The target is a toxin-antitoxin system antitoxin component of the TIGR02293 family, from Idiomarinaceae.

Target sequence: MQPKDIWAELGLPNEDSRLREQIANGLPIKVLNHVASSMEMTQKSIIEALHIPPTTFLRRKKGGRLTTEESDKLYSLIEVLARSTDLFDGDRKAAVEWMTKKVPGLGHMRPIDMLDSHTNTEAVLDIITRLEYGVYS

Starting nanobody sequence: QLQLVESGGGLVQAGGSLRLSCTASGSTYLMGWFRQGPGKEREFVAVIDVNYGSTYYVDSVKGRFTISRDNAKNTLYLQMNSLKSEDTAVYYCAAKLRFQTSERYWGKGTRVTVSS

In silico complex, binder last:
Amino acid sequence: MQPKDIWAELGLPNEDSRLREQIANGLPIKVLNHVASSMEMTQKSIIEALHIPPTTFLRRKKGGRLTTEESDKLYSLIEVLARSTDLFDGDRKAAVEWMTKKVPGLGHMRPIDMLDSHTNTEAVLDIITRLEYGVYS
Amino acid sequence: QLQLVESGGGLVQAGGSLRLSCTASGSTYLMGWFRQGPGKEREFVAVIDVNYGSTYYVDSVKGRFTISRDNAKNTLYLQMNSLKSEDTAVYYCAAKLRFQTSERYWGKGTRVTVSS
Repeated sequence: MQPKDIWAELGLPNEDSRLREQIANGLPIKVLNHVASSMEMTQKSIIEALHIPPTTFLRRKKGGRLTTEESDKLYSLIEVLARSTDLFDGDRKAAVEWMTKKVPGLGHMRPIDMLDSHTNTEAVLDIITRLEYGVYS
Repeated sequence: QLQLVESGGGLVQAGGSLRLSCTASGSTYLMGWFRQGPGKEREFVAVIDVNYGSTYYVDSVKGRFTISRDNAKNTLYLQMNSLKSEDTAVYYCAAKLRFQTSERYWGKGTRVTVSS
């Protein structure tokens, strides 16, 4: 099995019900570390994107797991990463560059800064789909 | 492996309607329709985001075609109204799997012929 599947690369199940169960139970800290490595970003940058204070994160590292809420935000980051990687034909580096730069269609916000709500995450996914199919406005 | 099976194609007079169906298995995140007219390249027609329900159409079909999905039946639909001769094409169901995002899967196609 080749690690073309970003979910498997990150140590996550690639089946919806199992993934939802893991999110509900709290994702292991190692998943966050794998995301940071995959994006070539620091742990600090990732927890900033997820709005996890450093002192809270230190406590999470001790316990080994994120909360359900924190895990849901990490899931949103992974989903955006997966779909942006697909937009750039599997080029992870190009996807991360896009995610970390201001995008005019998002009110000049960076996609990585729009993971704080379901509404903002949906706006990011919407623009990715519009870019893919040339339904650009 | 994802299997996509289209149905509902046929011969219809201009101004008429057809409804295409596509059944799929697996966990998809985008499903859509493309078409290839005689002597033309395959072109995008419509796509639906499985999770959010957002729909996107090529301009030439806006207001005439409606894409929808029945989650319980795992079935994608394309309702085609006010059909024109330029809509004559082989229509292909397409999908992207949630967990293999770099691959798009295609059905065998269903032929739609619009006569005047």

Every structure and binding effect here is a computed prediction, and none has been measured.

## Y52I/R98S/T101S

The binder's Y52 rests against target E122 and L125, its R98 bonds with target D16, E79 and Y75, and its T101 touches target D86. True or false: Y52I/R98S/T101S makes little difference to binding.

False: predicted binding deteriorates sharply, and the starting design remains the parent. The mutant cannot be placed reliably. Losing an aromatic ring and the arginine's salt bridges together may be too much.

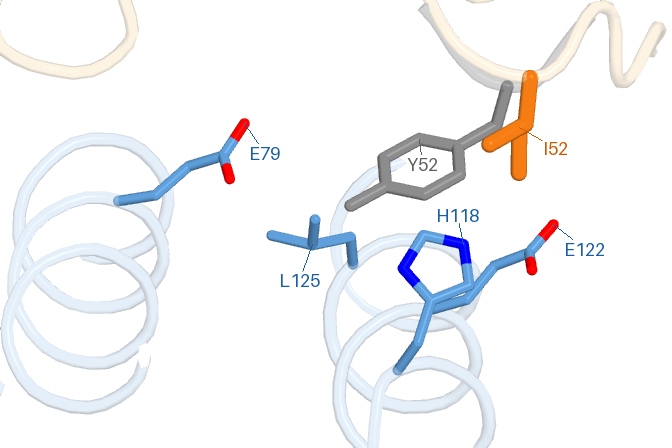
Y52I laid onto the parent's pose near target H118, E122 and L125, with the old side chain gray, the new one orange and target residues blue. In every panel, a dashed line is a polar contact in that particular model; some don't hold up in repeat predictions, and the text doesn't count them.

## L97S/R98I

Binder L97 has no steady partner, while R98 forms salt bridges with target D16 and E79 and a hydrogen bond with Y75. Where does L97S/R98I land relative to the parent?

Above it in the predictions, so it becomes the parent. The pose shifts, and I98 packs against target W7, E79 and R83, with a backbone hydrogen bond to W7. Binder D49 and S54 gain hydrogen bonds to target T129 and D126, respectively. Nonpolar packing may suit this spot better than charge pairing, though L97S could also contribute.

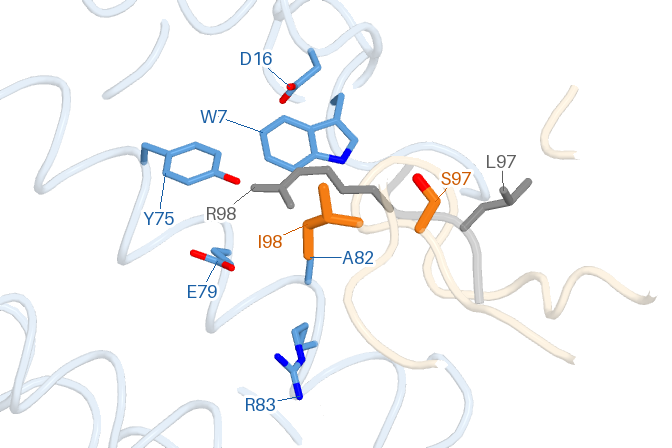
R98I and L97S, with target W7, D16, E79 and R83.

## L30R/Y52H

Binder L30 leans on target Y133, and binder Y52 on target E122 and L125. What does L30R/Y52H do to the strength of the complex?

It is predicted to weaken it. R30 gains a salt bridge to target E132, while H52 meets target D126 instead of the tyrosine's partners. The new charge pair probably cannot repay the lost packing.

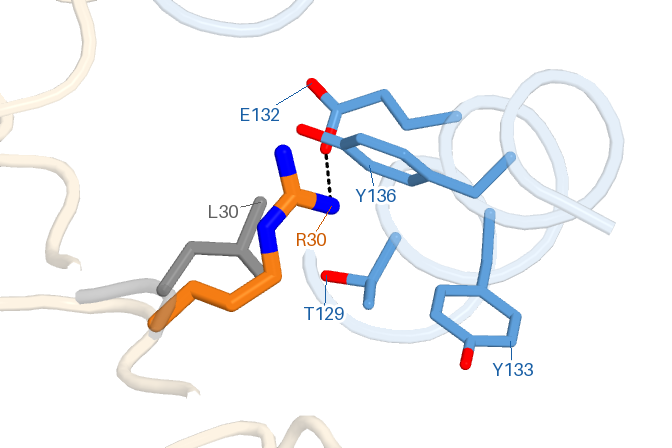
L30R beside target T129, E132 and Y133.

## D49E/S54I/R104G

Binder D49 bonds with target R83 and T129, close to the like-charged D126. Binder S54 hydrogen-bonds to that aspartate, and binder R104 pairs with target E132. Is it true that D49E/S54I/R104G leaves binding much the same?

No, modelled binding deteriorates. The longer E49 only grazes its partners, I54 touches target D126 without a hydrogen bond, and G104 loses the salt bridge. Giving up these polar links is the likely cost.

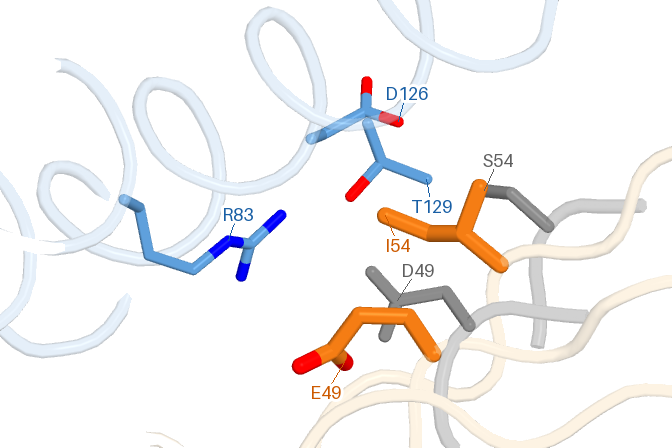
D49E and S54I, with target R83, D126 and T129.

## L30G/D49N/F99G

Binder L30 touches target Y133, binder D49 pairs with target R83, and binder F99 nestles among target W7, N14, E15, D16 and L19. Where does L30G/D49N/F99G stand against the parent?

Far below it, by prediction, with no dependable pose. The glycines remove hydrophobic side chains and the asparagine removes a charge, any of which could matter.

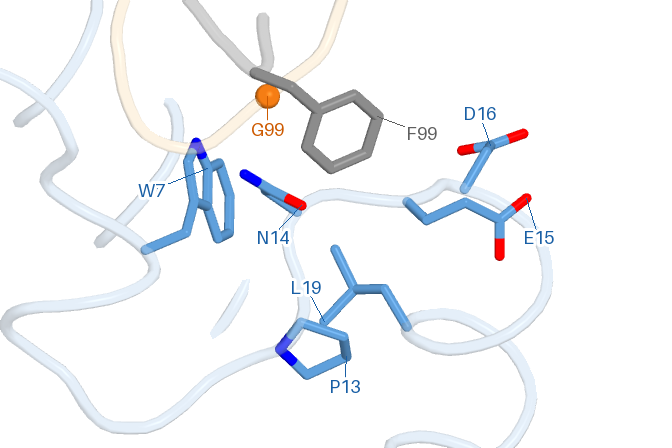
F99G overlaid on the parent's pose, among target W7, N14, E15, D16 and L19.

## I98V/T101F

Binder I98 sits against target W7, E79 and R83, and binder T101 against target A82 and D86. How does I98V/T101F affect the complex's strength?

The computed complex is much weaker. V98, one carbon smaller, barely reaches target W7, while F101 lies against target I6 and A82. The valine may underfill its site, or the bulky ring may unseat the loop.

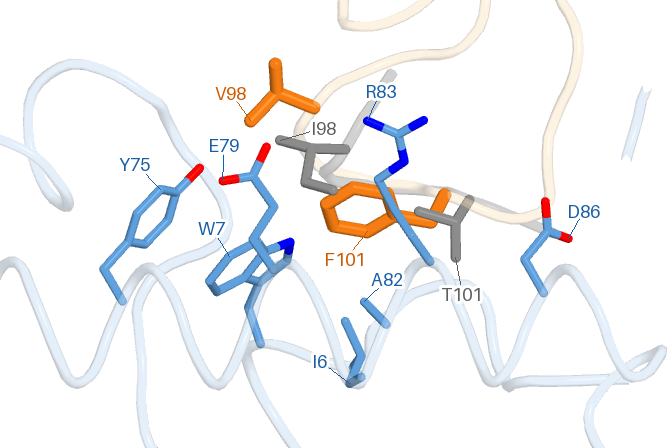
T101F and I98V near target I6, W7, A82 and R83.

## I98R/T101L

The parent still has I98 against target W7, E79 and R83, and T101 against target A82 and D86. True or false: I98R/T101L hardly changes binding.

False: binding is expected to worsen. R98 keeps the backbone bond to target W7 and recovers its links to D16 and Y75, while L101 touches target I6 and A82 and bonds backbone to backbone with K4. These gains apparently fall short of replacing the isoleucine's packing and contacts lost elsewhere.

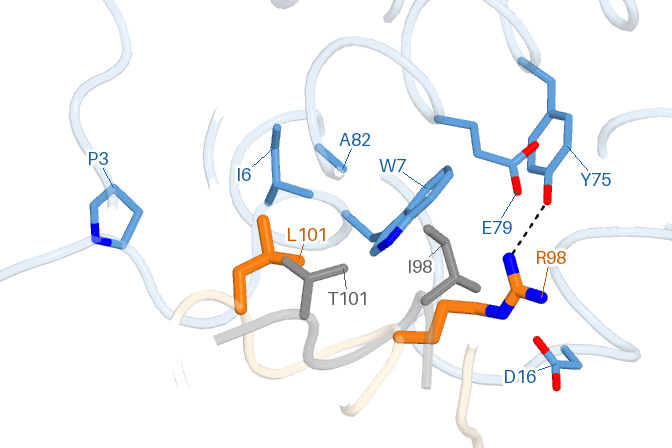
I98R and T101L, with target I6, W7, D16, Y75 and A82.

## I98V/T101L

This mutant also replaces binder I98, beside target W7, E79 and R83, and binder T101, beside target A82 and D86. Where does I98V/T101L land?

Far below the parent in predicted binding. V98 keeps the isoleucine's partners and L101 still touches target A82, so the contacts do not explain so large a drop. Only position 98 differs from the previous mutant, however, so alongside L101, valine fares worse than arginine.

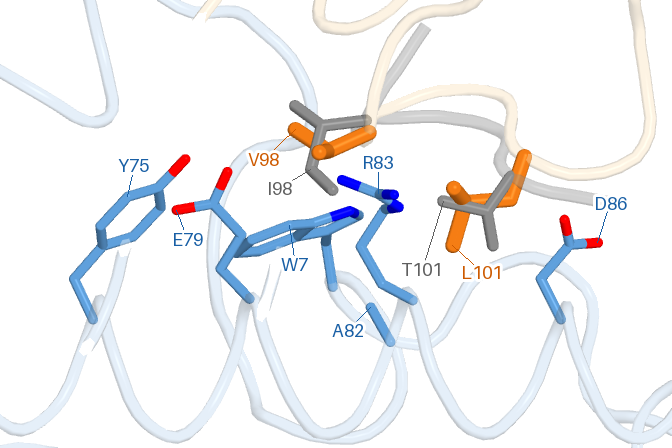
I98V and T101L beside target W7, E79, A82 and R83.

## Y29W/Y52L/T101F

Binder Y29 touches target R83, binder Y52 covers target E122 and L125, and binder T101 meets target A82 and D86. What does Y29W/Y52L/T101F do to the complex?

It weakens it in the model. L52 keeps the tyrosine's partners, and F101 lies on target R83 and D86. W29 spreads across target W7, E79, A82 and R83, while binder I98 loses its hold on E79 and R83. The tryptophan may be competing with the isoleucine for the same surface.

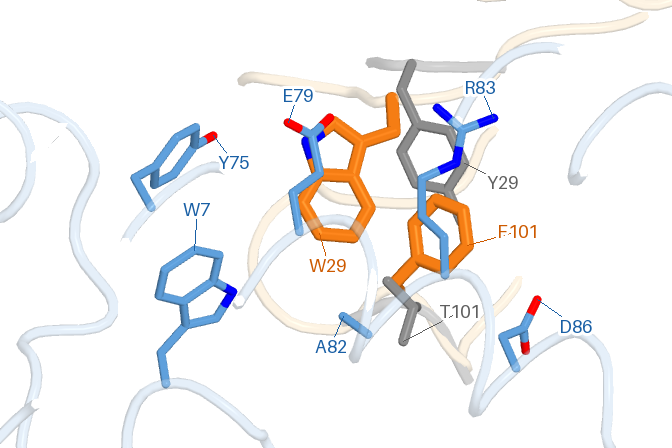
Y29W and T101F, with target W7, E79, A82, R83 and D86.

## I98R/F99G/T101S

Binder I98 and F99 both press on target W7, with F99 also covering the stretch from N14 to D16. Binder T101 touches target A82 and D86. How does I98R/F99G/T101S compare with the parent?

It is predicted to fall below it. The pose shifts, G99 only brushes the target, and S101 has no steady contact. R98 reaches target W7 and N14 and bonds with D16, E79 and Y75, perhaps partly making up for the missing ring.

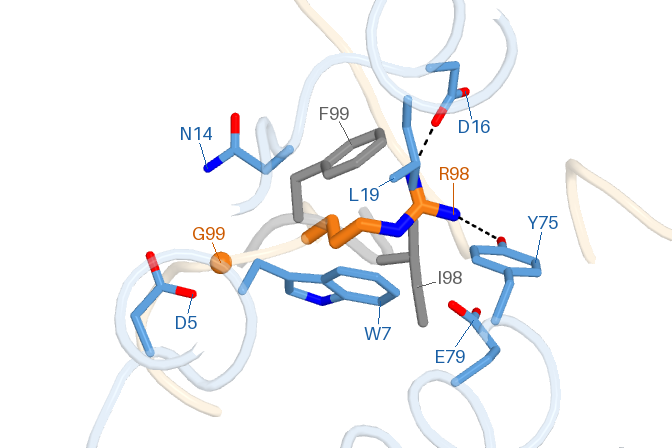
I98R and F99G near target W7, N14, D16, Y75 and E79.

## Y29R/Y52D

Binder Y29 rests on target R83, and binder Y52 on target E122 and L125. Is it true that Y29R/Y52D has little effect on binding?

No, predicted binding falls steeply, and no reliable pose emerges. Repulsion is a plausible cause: in the parent's pose, the swaps would put a positive charge near target R83 and a negative one near target E122.

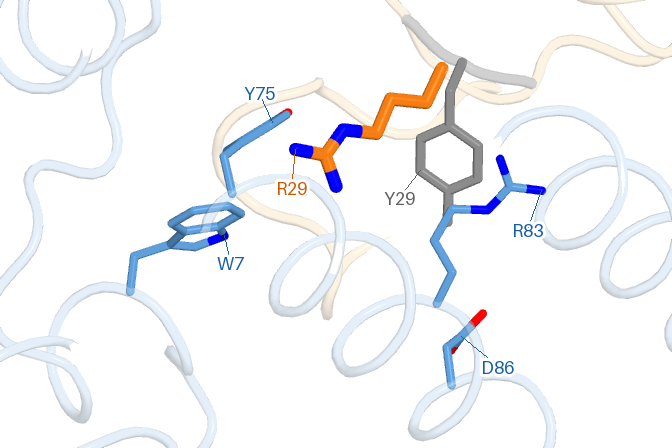
Y29R laid onto the parent's pose, with target W7, Y75, R83 and D86.

## Y29S/T101I/E103T

Binder Y29 contacts target R83, binder T101 contacts target A82 and D86, and binder E103 has no steady partner. Where does Y29S/T101I/E103T land relative to the parent?

Above it in the model, and it becomes the new parent. I101 packs against target R83 and D86, while S29 and T103 make no lasting contact. Binder F34, F44 and Y52 pick up target Y133, V135 and H118, respectively, though some hydrogen bonds go. Isoleucine may suit the helix surface, and a small residue at 29 may let the binder settle, but no swap can take sole credit.

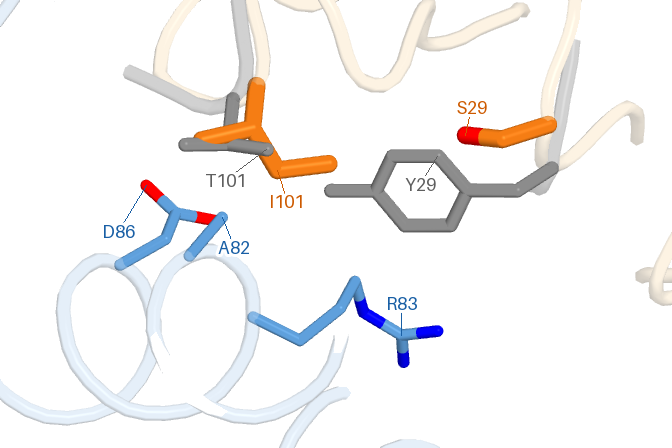
T101I and Y29S beside target A82, R83 and D86.

## D49N/F99A/I101S

In the new parent, D49 just brushes target R83, F99 fills the site around target W7 and L19, and I101 covers target R83 and D86. What does D49N/F99A/I101S do to the strength of the complex?

It is predicted to weaken it greatly, leaving no trustworthy pose. With D49 so lightly engaged, shrinking the two hydrophobic side chains seems the likelier cause.

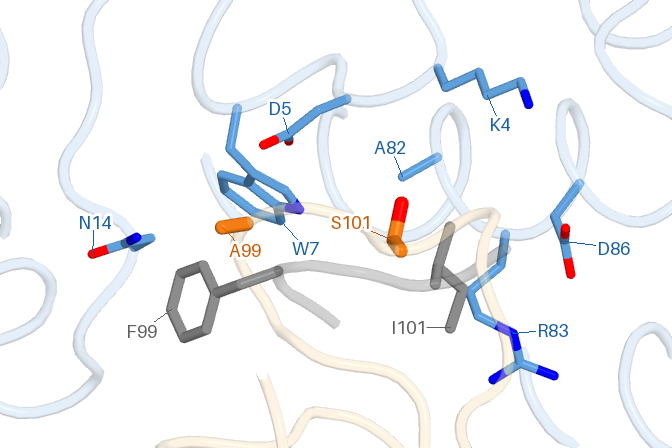
F99A and I101S, with target W7, N14, R83 and D86.

## S54V/K96H/F99K

Binder S54 hydrogen-bonds to target E122, binder K96 forms salt bridges with target D86 and E132, and binder F99 lies against target W7, E15 and D16, among others. True or false: S54V/K96H/F99K barely alters binding.

False: computed binding is far poorer, and the mutant's placement is uncertain. Valine lacks a hydroxyl, and histidine is mostly uncharged. Lysine might seem a match for target E15 and D16, but it probably cannot replace a flat ring's packing.

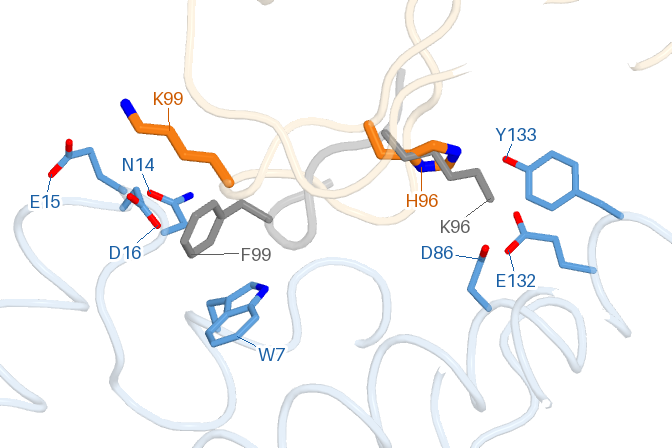
F99K and K96H overlaid on the parent's pose, near target W7, E15, D16, D86 and E132.

## V47L/Y52S/F99N

Binder V47 touches target Y133, binder Y52 spans target H118, E122 and L125, and binder F99 occupies its site beside target W7. Where does V47L/Y52S/F99N stand against the parent?

Far below it in the predictions. The binder takes a different pose, in which none of the new residues holds a steady contact. Trading two aromatic rings for small polar groups likely loosens separate parts of the interface at once.

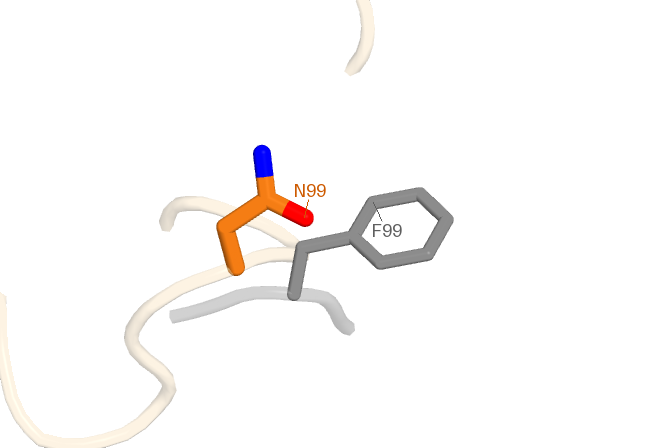
F99N with the parent laid onto the mutant's pose, where no target residue is near enough to draw.

## L30G/I98R/F99G

Binder L30 only skims target R83, T129, E132 and Y133, while binder I98 and F99 pack around target W7. How does L30G/I98R/F99G affect the complex's strength?

The modelled complex is far weaker, with no convincing pose, so the parent stays. Lost packing around target W7 probably contributes. I98R/F99G cost less in an earlier mutant, so L30G or the changed background may add to the damage.

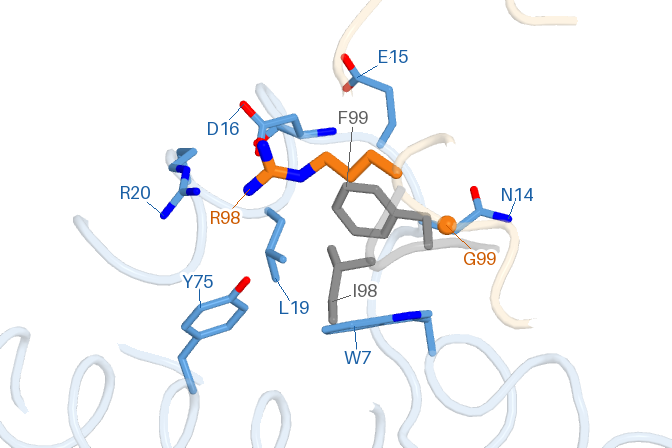
I98R and F99G laid onto the parent's pose, with target W7, N14, D16, L19 and Y75.

## What this target wants

The best design carries Y29S/L97S/R98I/T101I/E103T and is predicted to bind far better than the starting nanobody, with a confidently modelled interface.

Final sequence: QLQLVESGGGLVQAGGSLRLSCTASGSTSLMGWFRQGPGKEREFVAVIDVNYGSTYYVDSVKGRFTISRDNAKNTLYLQMNSLKSEDTAVYYCAAKSIFQISTRYWGKGTRVTVSS

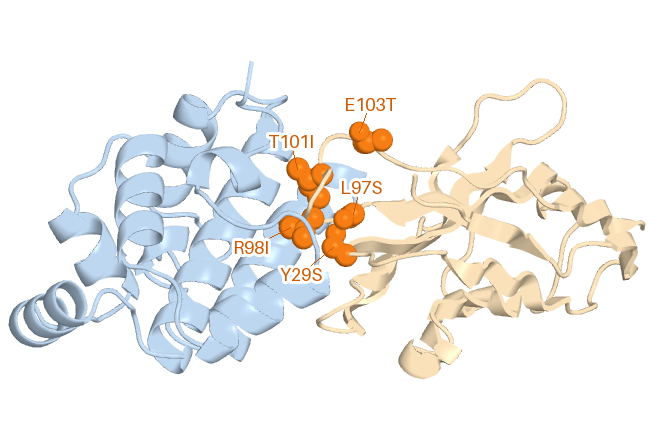
The whole final complex, with the target pale blue, the binder pale orange and side chains that differ from the start as orange spheres.

The predictions favor hydrophobic side chains in the binder's third loop: I98 against target W7, E79 and R83, the F99 ring among target W7, N14, E15, D16 and L19, and I101 on target R83 and D86.

They also favor keeping aromatic residues along the target helix from H118 to Y133. Binder Y52 covers target H118, E122 and L125, and binder Y56 covers target D126, T129 and R130, while binder F34, F44 and V47 surround target Y133. Polar links complete the interface: binder S54 hydrogen-bonds to target E122, and the binder's positive K96 and R104 pair with target E132, K96 also reaching D86.

The predictions argue against replacing binder F99 or Y52, putting valine at 98, crowding I98 with a tryptophan at 29, or setting like charges beside target R83 and E122. Because the swaps came in groups, these preferences are inferences, but together they favor well-fitted packing over extra charge pairs.